# Nanobody edits against an Spx/MgsR family regulator

Target, an Spx/MgsR family transcriptional regulator from Gammaproteobacteria (possibly one domain of it): MIKLYGIKNCDTVRKARKWLEQKGIEHTFTDYRDEPLSKSELNGWYDAVGDKLLNKRSTTWKQLSDAERSADSKDAIVGLLAQHPTLIKRPVLVKADTVHVGFSDKDYQQFF

Starting binder, a nanobody (VHH) numbered sequentially along the chain: EVQLVESGGGLVQAGGSLRLSCVASGIDDDYDKLAWYRQPPGNERDWVATIEGDKTYYADSVKGRFTVSRDNAKNTLYLQMNSLEPEDTATYYCWDDDREIWGQGTLVTVSS

Folding the sequences together gives this model.
Amino acid sequence: MIKLYGIKNCDTVRKARKWLEQKGIEHTFTDYRDEPLSKSELNGWYDAVGDKLLNKRSTTWKQLSDAERSADSKDAIVGLLAQHPTLIKRPVLVKADTVHVGFSDKDYQQFF
Amino acid sequence: EVQLVESGGGLVQAGGSLRLSCVASGIDDDYDKLAWYRQPPGNERDWVATIEGDKTYYADSVKGRFTVSRDNAKNTLYLQMNSLEPEDTATYYCWDDDREIWGQGTLVTVSS
Repeated sequence: MIKLYGIKNCDTVRKARKWLEQKGIEHTFTDYRDEPLSKSELNGWYDAVGDKLLNKRSTTWKQLSDAERSADSKDAIVGLLAQHPTLIKRPVLVKADTVHVGFSDKDYQQFF
Repeated sequence: EVQLVESGGGLVQAGGSLRLSCVASGIDDDYDKLAWYRQPPGNERDWVATIEGDKTYYADSVKGRFTVSRDNAKNTLYLQMNSLEPEDTATYYCWDDDREIWGQGTLVTVSS
């Protein structure tokens, strides 16, 4: 099963969903603003993609304290992501053992 | 598809007030997280204020002088700026944190 995660209103997420639909690829979509992710899921994603999972473009990143922004351990980063969904880079594509963040036509063509 | 259009900038004397507006065209859902940023001449774009649901957040430099608000029926974000100082001179941008889009900017010049 192909699983896509993100925030439904994000333009990049909409592009990814449209790409999958146009290719006839069956998938589920979860808006993690509506259905919060577990720390278990976030830990697995961080293990797969590391710091790529962290969205420093988010306004939430700008609002964090200096101490929070200095966090560099897995536990600290995953904690921030669990508390602040917009810190999770989107979309996240999960296909079998593969986790991919972001969307480009070129990248998605490699997976399907 | 979605555009953010700022207005209300201009020249104002120190101690004065301005209200900026940011109209979001093409919105088909509720706002989640919106922000104002500003870019002083020759400097980086700095965060100013955020509204997320009923919660508001402010940079220390504007706290007590600026108020962010929104009218969801009009898809409009506002920034009320009071007690303006020459240091507030900047191009002000609205930012949609969910969609990751900027507006075009509106210039505010505060003269002595």

## The site

The target surface combined helix residues (Asp11, Thr12, Arg14, Thr59, Thr60, Lys62, Gln63, Thr86) with loop residues (Ile7, Asn9, Cys10, Arg33, Arg57, Ser58, Arg90). It was polar and mostly positively charged. The starting binder faced it with several acids: in CDR3, Asp97 bonded to Ser58 and Thr59, Asp98 paired with target Arg33, and Glu100 paired with Arg90. CDR2 and the framework covered Thr59 and Gln63.

Structures and changes in binding alike were computed, not measured. Each mutant was compared with the running best, which at first was the starting binder.

## CDR contacts along Thr59, Thr60 and Gln63

The first mutant carried Thr50Gln, in CDR2, and the edit was predicted to be severely damaging. Thr50 had packed against target Thr59 and Gln63 and hydrogen-bonded to Gln63. With glutamine there, the model gave no pose that could be trusted. The longer side chain was probably too large for this spot. The starting binder remained the running best.

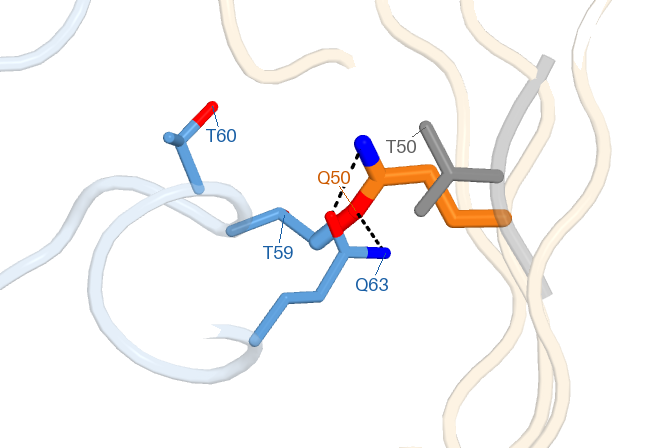
Thr50Gln, with the old side chain in gray, the new one in orange and target residues Thr59, Thr60 and Gln63 in blue. Each close-up shows one of several predicted models, with close polar atoms joined by dashes; a bond that most other predictions lack is treated as absent in the text.

Asp97Phe, in CDR3, was also predicted to be strongly damaging. Asp97 had hydrogen-bonded to target Ser58 and Thr59, while its own backbone bonded to Arg90. No reliable pose emerged for the phenylalanine mutant. A likely reason is that a bulky, nonpolar ring could not replace a small acid among polar partners. The running best was unchanged.

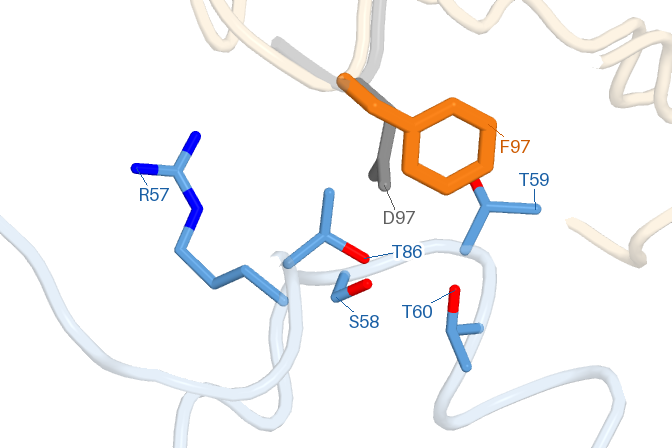
Asp97Phe, laid onto the earlier design's pose, near target residues Arg57, Ser58, Thr59, Thr60 and Thr86.

Lys33Arg, in CDR1, was predicted to be advantageous, and it became the running best. Lysine had hydrogen-bonded to target Thr60, and arginine did the same. The edit kept the positive charge and the listed contact, so the contacts did not explain the gain.

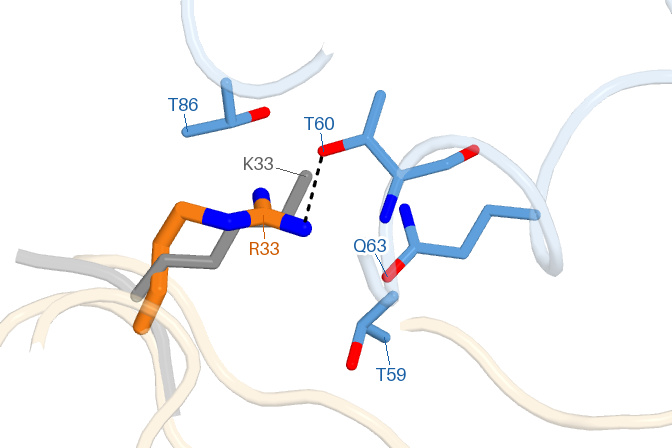
Lys33Arg beside target residues Thr59, Thr60, Gln63 and Thr86.

Thr50Ser returned to the CDR2 position, and this edit was predicted to be highly advantageous; it was carried forward. Serine gave up threonine's packing on target Thr59 and Gln63 but kept the hydrogen bond to Gln63. Nearby, binder Arg33 gained a hydrogen bond to Thr86 and packed against it. The smaller side chain may have let the surfaces settle together better.

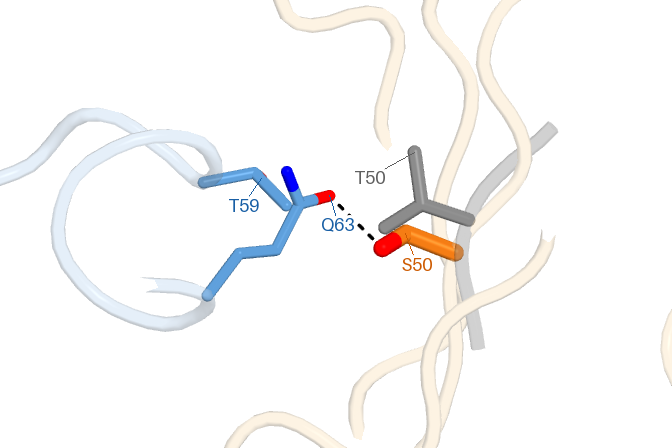
Thr50Ser beside target residues Thr59 and Gln63.

With Arg33Leu, the CDR1 edit was predicted to be damaging, so the running best kept its arginine. Binder Arg33 had hydrogen-bonded to target Thr60 and Thr86. Leucine only packed on Thr59 and Thr60. Binder Glu52 gained a salt bridge with target Arg33, but Asp28 lost its salt bridge with Arg14. Losing a charged, hydrogen-bonding side chain among threonines probably cost more than the new packing returned.

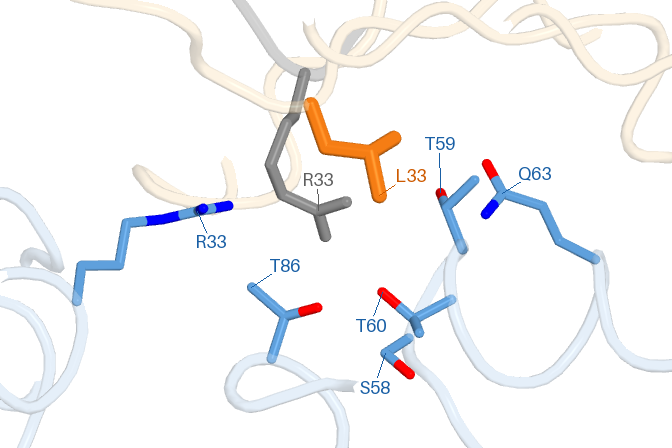
Arg33Leu beside target residues Arg33, Ser58, Thr59, Thr60, Gln63 and Thr86.

Asp97Tyr, in CDR3, was predicted to be severely damaging and was not kept. The aspartate's hydrogen bonds to target Ser58 and Thr59 were again at stake, and again the mutant had no dependable pose. Tyrosine has a hydroxyl, but it is much larger than aspartate and lacks the acid's charge, which probably made it a poor substitute.

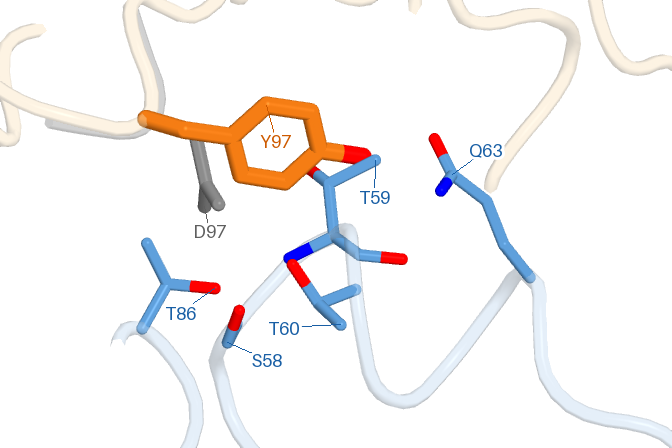
Asp97Tyr, laid onto the earlier design's pose, near target residues Ser58, Thr59, Thr60, Gln63 and Thr86.

Asp97Glu was predicted to be advantageous and became the running best. Glutamate still packed on target Ser58 and Thr59, and its backbone still bonded to Arg90. Its side chain now hydrogen-bonded to both Thr59 and Thr60, including their backbones, though the bond to Ser58 was gone. Binder Asp29 also gained a salt bridge with target Arg33, while binder Arg33 lost its hydrogen bonds to Thr60 and Thr86. The likely benefit was an acid with slightly more reach.

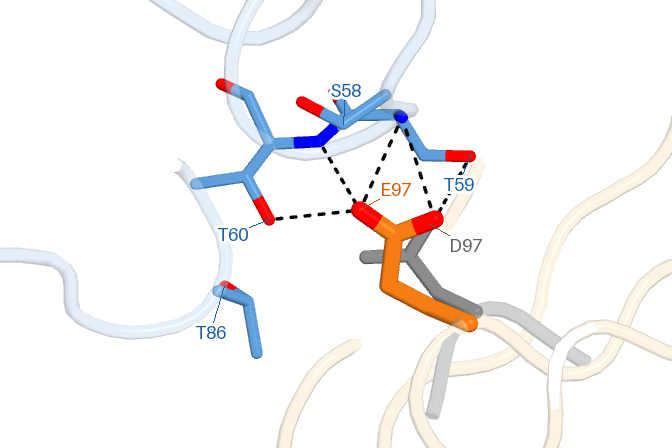
Asp97Glu beside target residues Ser58, Thr59, Thr60 and Thr86.

Ser50Val, in CDR2, was predicted to be damaging, and the serine stayed. Serine had hydrogen-bonded to target Gln63, whereas valine could only pack on it. Elsewhere, binder Asp29 lost its salt bridge with target Arg33, although binder Arg33 gained hydrogen bonds to Thr60 and Gln63. Replacing a polar side chain with a nonpolar one beside a glutamine plausibly explains the loss.

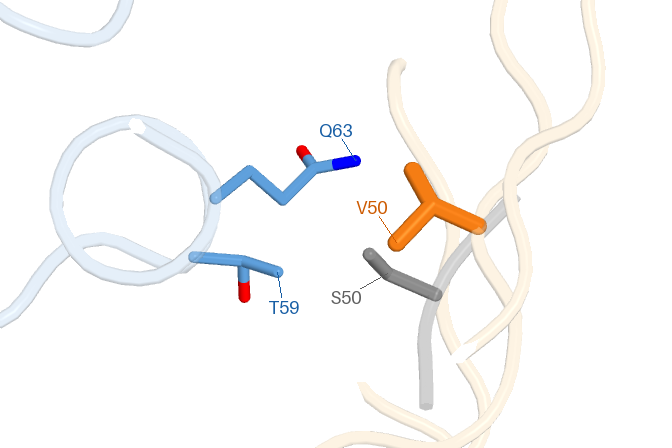
Ser50Val beside target residues Thr59 and Gln63.

Trp95Pro, at the start of CDR3, was predicted to be strongly damaging and was dropped. Trp95 had hydrogen-bonded to target Thr59. Proline held no lasting contact with the target, and the whole pose shifted. Binder Glu97 lost its bond to the backbone of Thr60, and Asp29 lost its salt bridge with target Arg33. Proline is rigid and cannot make the tryptophan's side-chain hydrogen bond, which probably contributed.

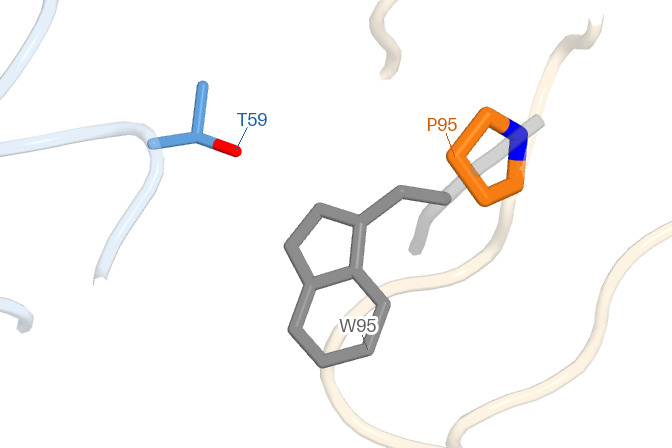
Trp95Pro beside target residue Thr59.

## The edge around Asn9 and Arg33

Asp29Tyr, in CDR1, was predicted to be severely damaging, leaving the running best as it was. Asp29 had hydrogen-bonded to target Asn9, packed on it, and formed a salt bridge with target Arg33. Tyrosine kept no stable contact with either. The swap replaced a small acid with a large uncharged ring, a probable mismatch beside an arginine.

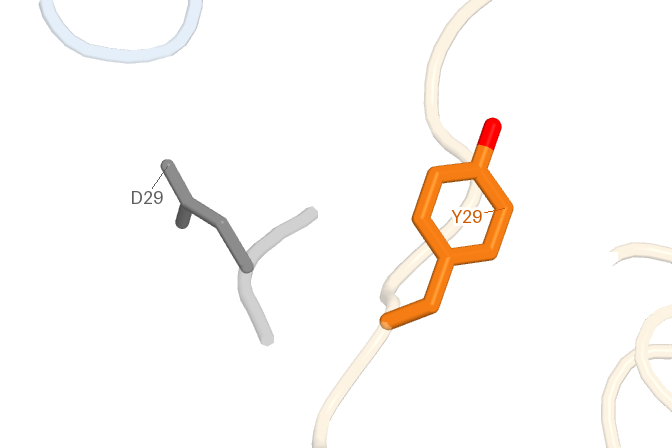
Asp29Tyr, with the old binder laid onto the new pose and no target residue close enough to be drawn.

Asp29Trp, at the same position, was likewise predicted to be strongly damaging and was set aside. The contacts with target Asn9 and Arg33 disappeared here too. Binder Arg33 picked up hydrogen bonds to Thr60 and Gln63 but no longer packed on Thr86. The bulk and missing negative charge of tryptophan were the likely problem.

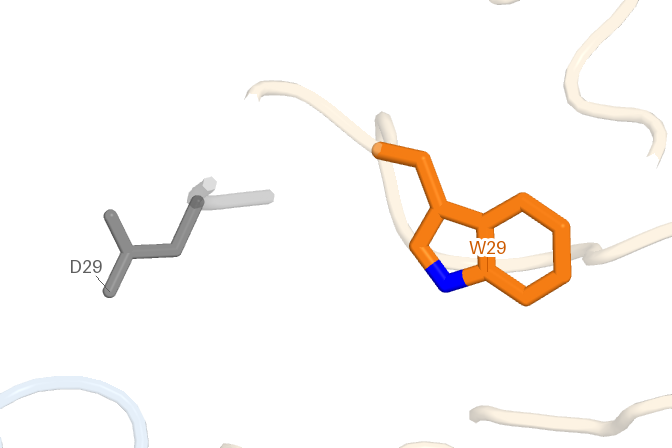
Asp29Trp, with the old binder laid onto the new pose and no target residue close enough to be drawn.

Asp98Arg, in CDR3, was predicted to be severely damaging and was not carried forward. Asp98 had packed on target Ile7 and formed a salt bridge with target Arg33, while its backbone bonded to Arg90. That backbone bond survived, but the new arginine lay against target Arg33, like charge against like. Repulsion is the natural inference.

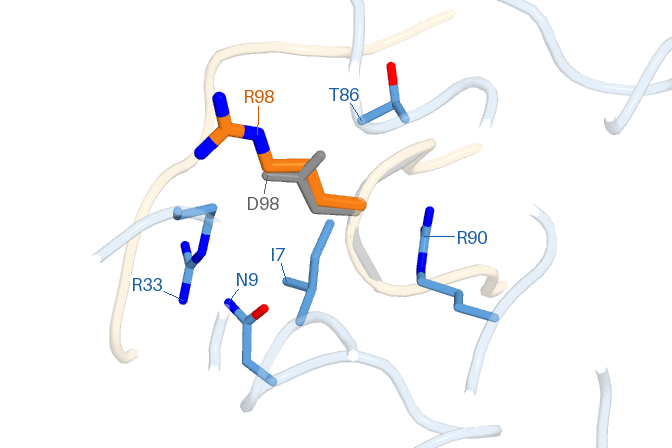
Asp98Arg beside target residues Ile7, Asn9, Arg33, Thr86 and Arg90.

Ala35Ser, at the inner end of CDR1, was predicted to be strongly damaging, so the alanine remained. Both side chains had only marginal contact with target Thr59. In the mutant, binder Asp29 lost its salt bridge with target Arg33 and Glu100 its hydrogen bond to Thr12, while Trp47 gained packing on Thr59. These shifts did not clearly explain so large a drop from such a small edit.

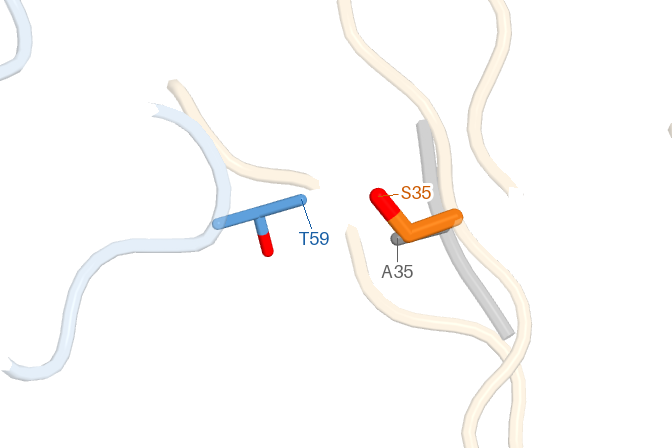
Ala35Ser beside target residue Thr59.

Asp98Glu was predicted to be tolerated, with no meaningful change, and the running best kept its aspartate. Glutamate reproduced the packing on target Ile7, the salt bridge with target Arg33 and the backbone bond to Arg90. Keeping the negative charge probably kept the contacts.

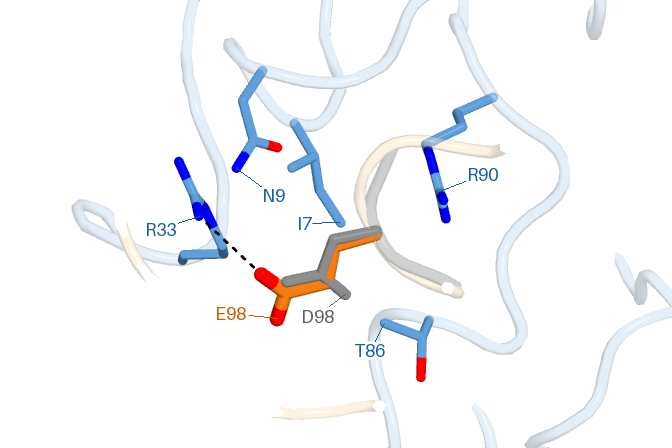
Asp98Glu beside target residues Ile7, Asn9, Arg33, Thr86 and Arg90.

Asp98Gln was also predicted to be tolerated, about level with the running best, which stayed in place. Glutamine packed on target Ile7 and kept the backbone bond to Arg90, but a hydrogen bond to target Arg33 replaced the salt bridge. A neutral polar side chain seemingly sufficed here.

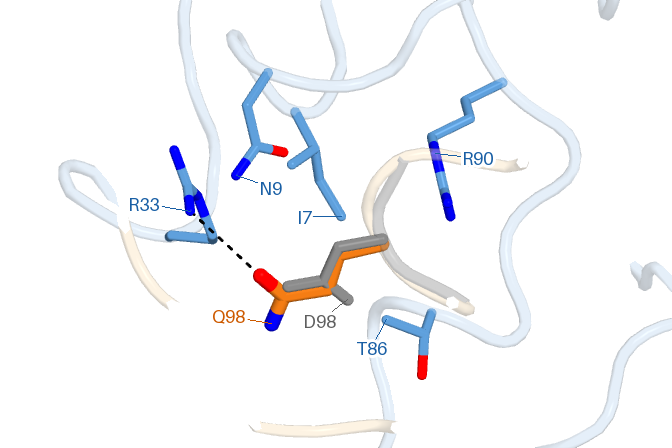
Asp98Gln beside target residues Ile7, Asn9, Arg33, Thr86 and Arg90.

## CDR2 at Gln63 and the tip of CDR1

Tyr57Thr, in CDR2, was predicted to be severely damaging, and the tyrosine was retained. Tyr57 had packed on target Gln63, which threonine hardly reached. Binder Asp29 also lost its contacts with Asn9 and target Arg33. The smaller side chain probably left too little surface against Gln63.

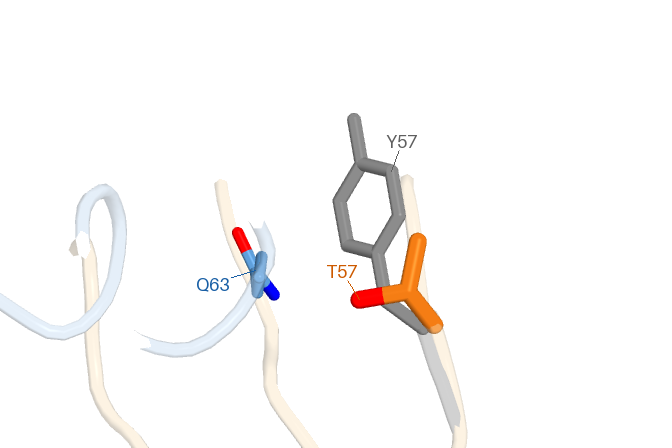
Tyr57Thr beside target residue Gln63, with the old binder laid onto the new pose.

Asp30Asn, in CDR1, was predicted to be tolerated, with no real difference, and was not adopted. Asp30 had only grazed target Asn9, and asparagine grazed Asn9 and target Arg33. A residue so lightly involved probably had little to lose.

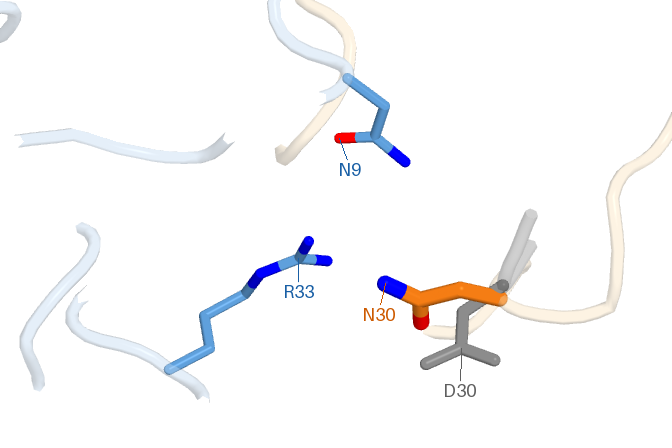
Asp30Asn beside target residues Asn9 and Arg33.

Asp29Glu was predicted to be tolerated, roughly equal to the running best, which was left unchanged. Glutamate kept none of aspartate's steady contacts with target Asn9 and Arg33, though binder Glu52 gained a hydrogen bond to Gln63. Lost contacts alone therefore did not decide the outcome at position 29; retaining a negative charge near target arginines may have helped.

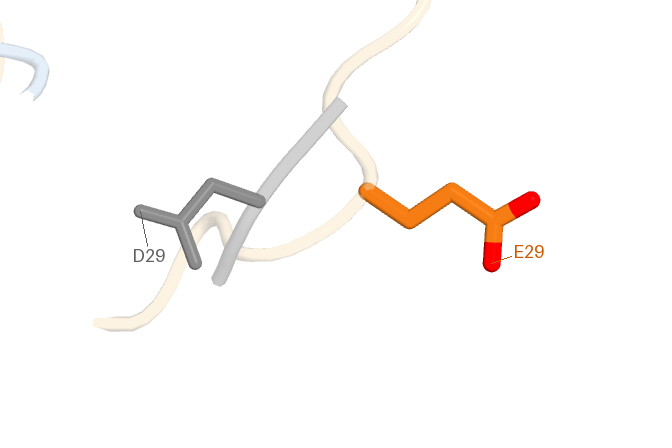
Asp29Glu, with the old binder laid onto the new pose and no target residue close enough to be drawn.

## The resulting design

The overall best was the starting binder with Lys33Arg + Thr50Ser + Asp97Glu, predicted to be far better than the start: EVQLVESGGGLVQAGGSLRLSCVASGIDDDYDRLAWYRQPPGNERDWVASIEGDKTYYADSVKGRFTVSRDNAKNTLYLQMNSLEPEDTATYYCWDEDREIWGQGTLVTVSS

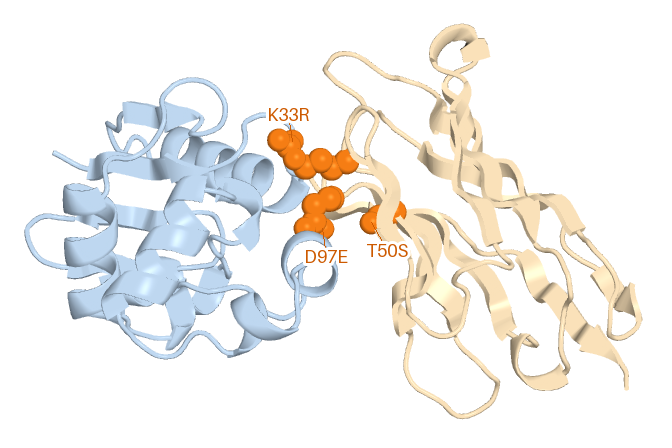
The whole final complex, with the target in pale blue, the binder in pale orange and the side chains that differ from the start as orange spheres.

## What this target wants from a binder

The predictions favor an acid at binder position 97, with glutamate ahead of aspartate, to bond with target Thr59 and Thr60. Large aromatic rings there were strongly disfavored. Position 50 calls for something small and polar beside Gln63: serine did best, while glutamine and valine fell short in different ways. Position 33 favors arginine over lysine, and either over a nonpolar leucine.

Near target Arg33, position 98 accepts an acid or a neutral polar side chain, but not a positive one. Position 29 accepts either acid and disfavors bulky aromatics, even though glutamate lost the direct contacts. Tyr57 is worth keeping for its cover over Gln63, and Trp95 should not become proline, although other replacements there went untested. Ala35 is best left alone, for reasons the contacts do not show. Asp30 looks free to become asparagine, with no expected gain.

In short, the predictions favor well-placed acids and compact polar groups on this positively charged, threonine-rich surface, and warn against added positive charge at position 98 and bulky rings at positions 29 and 97.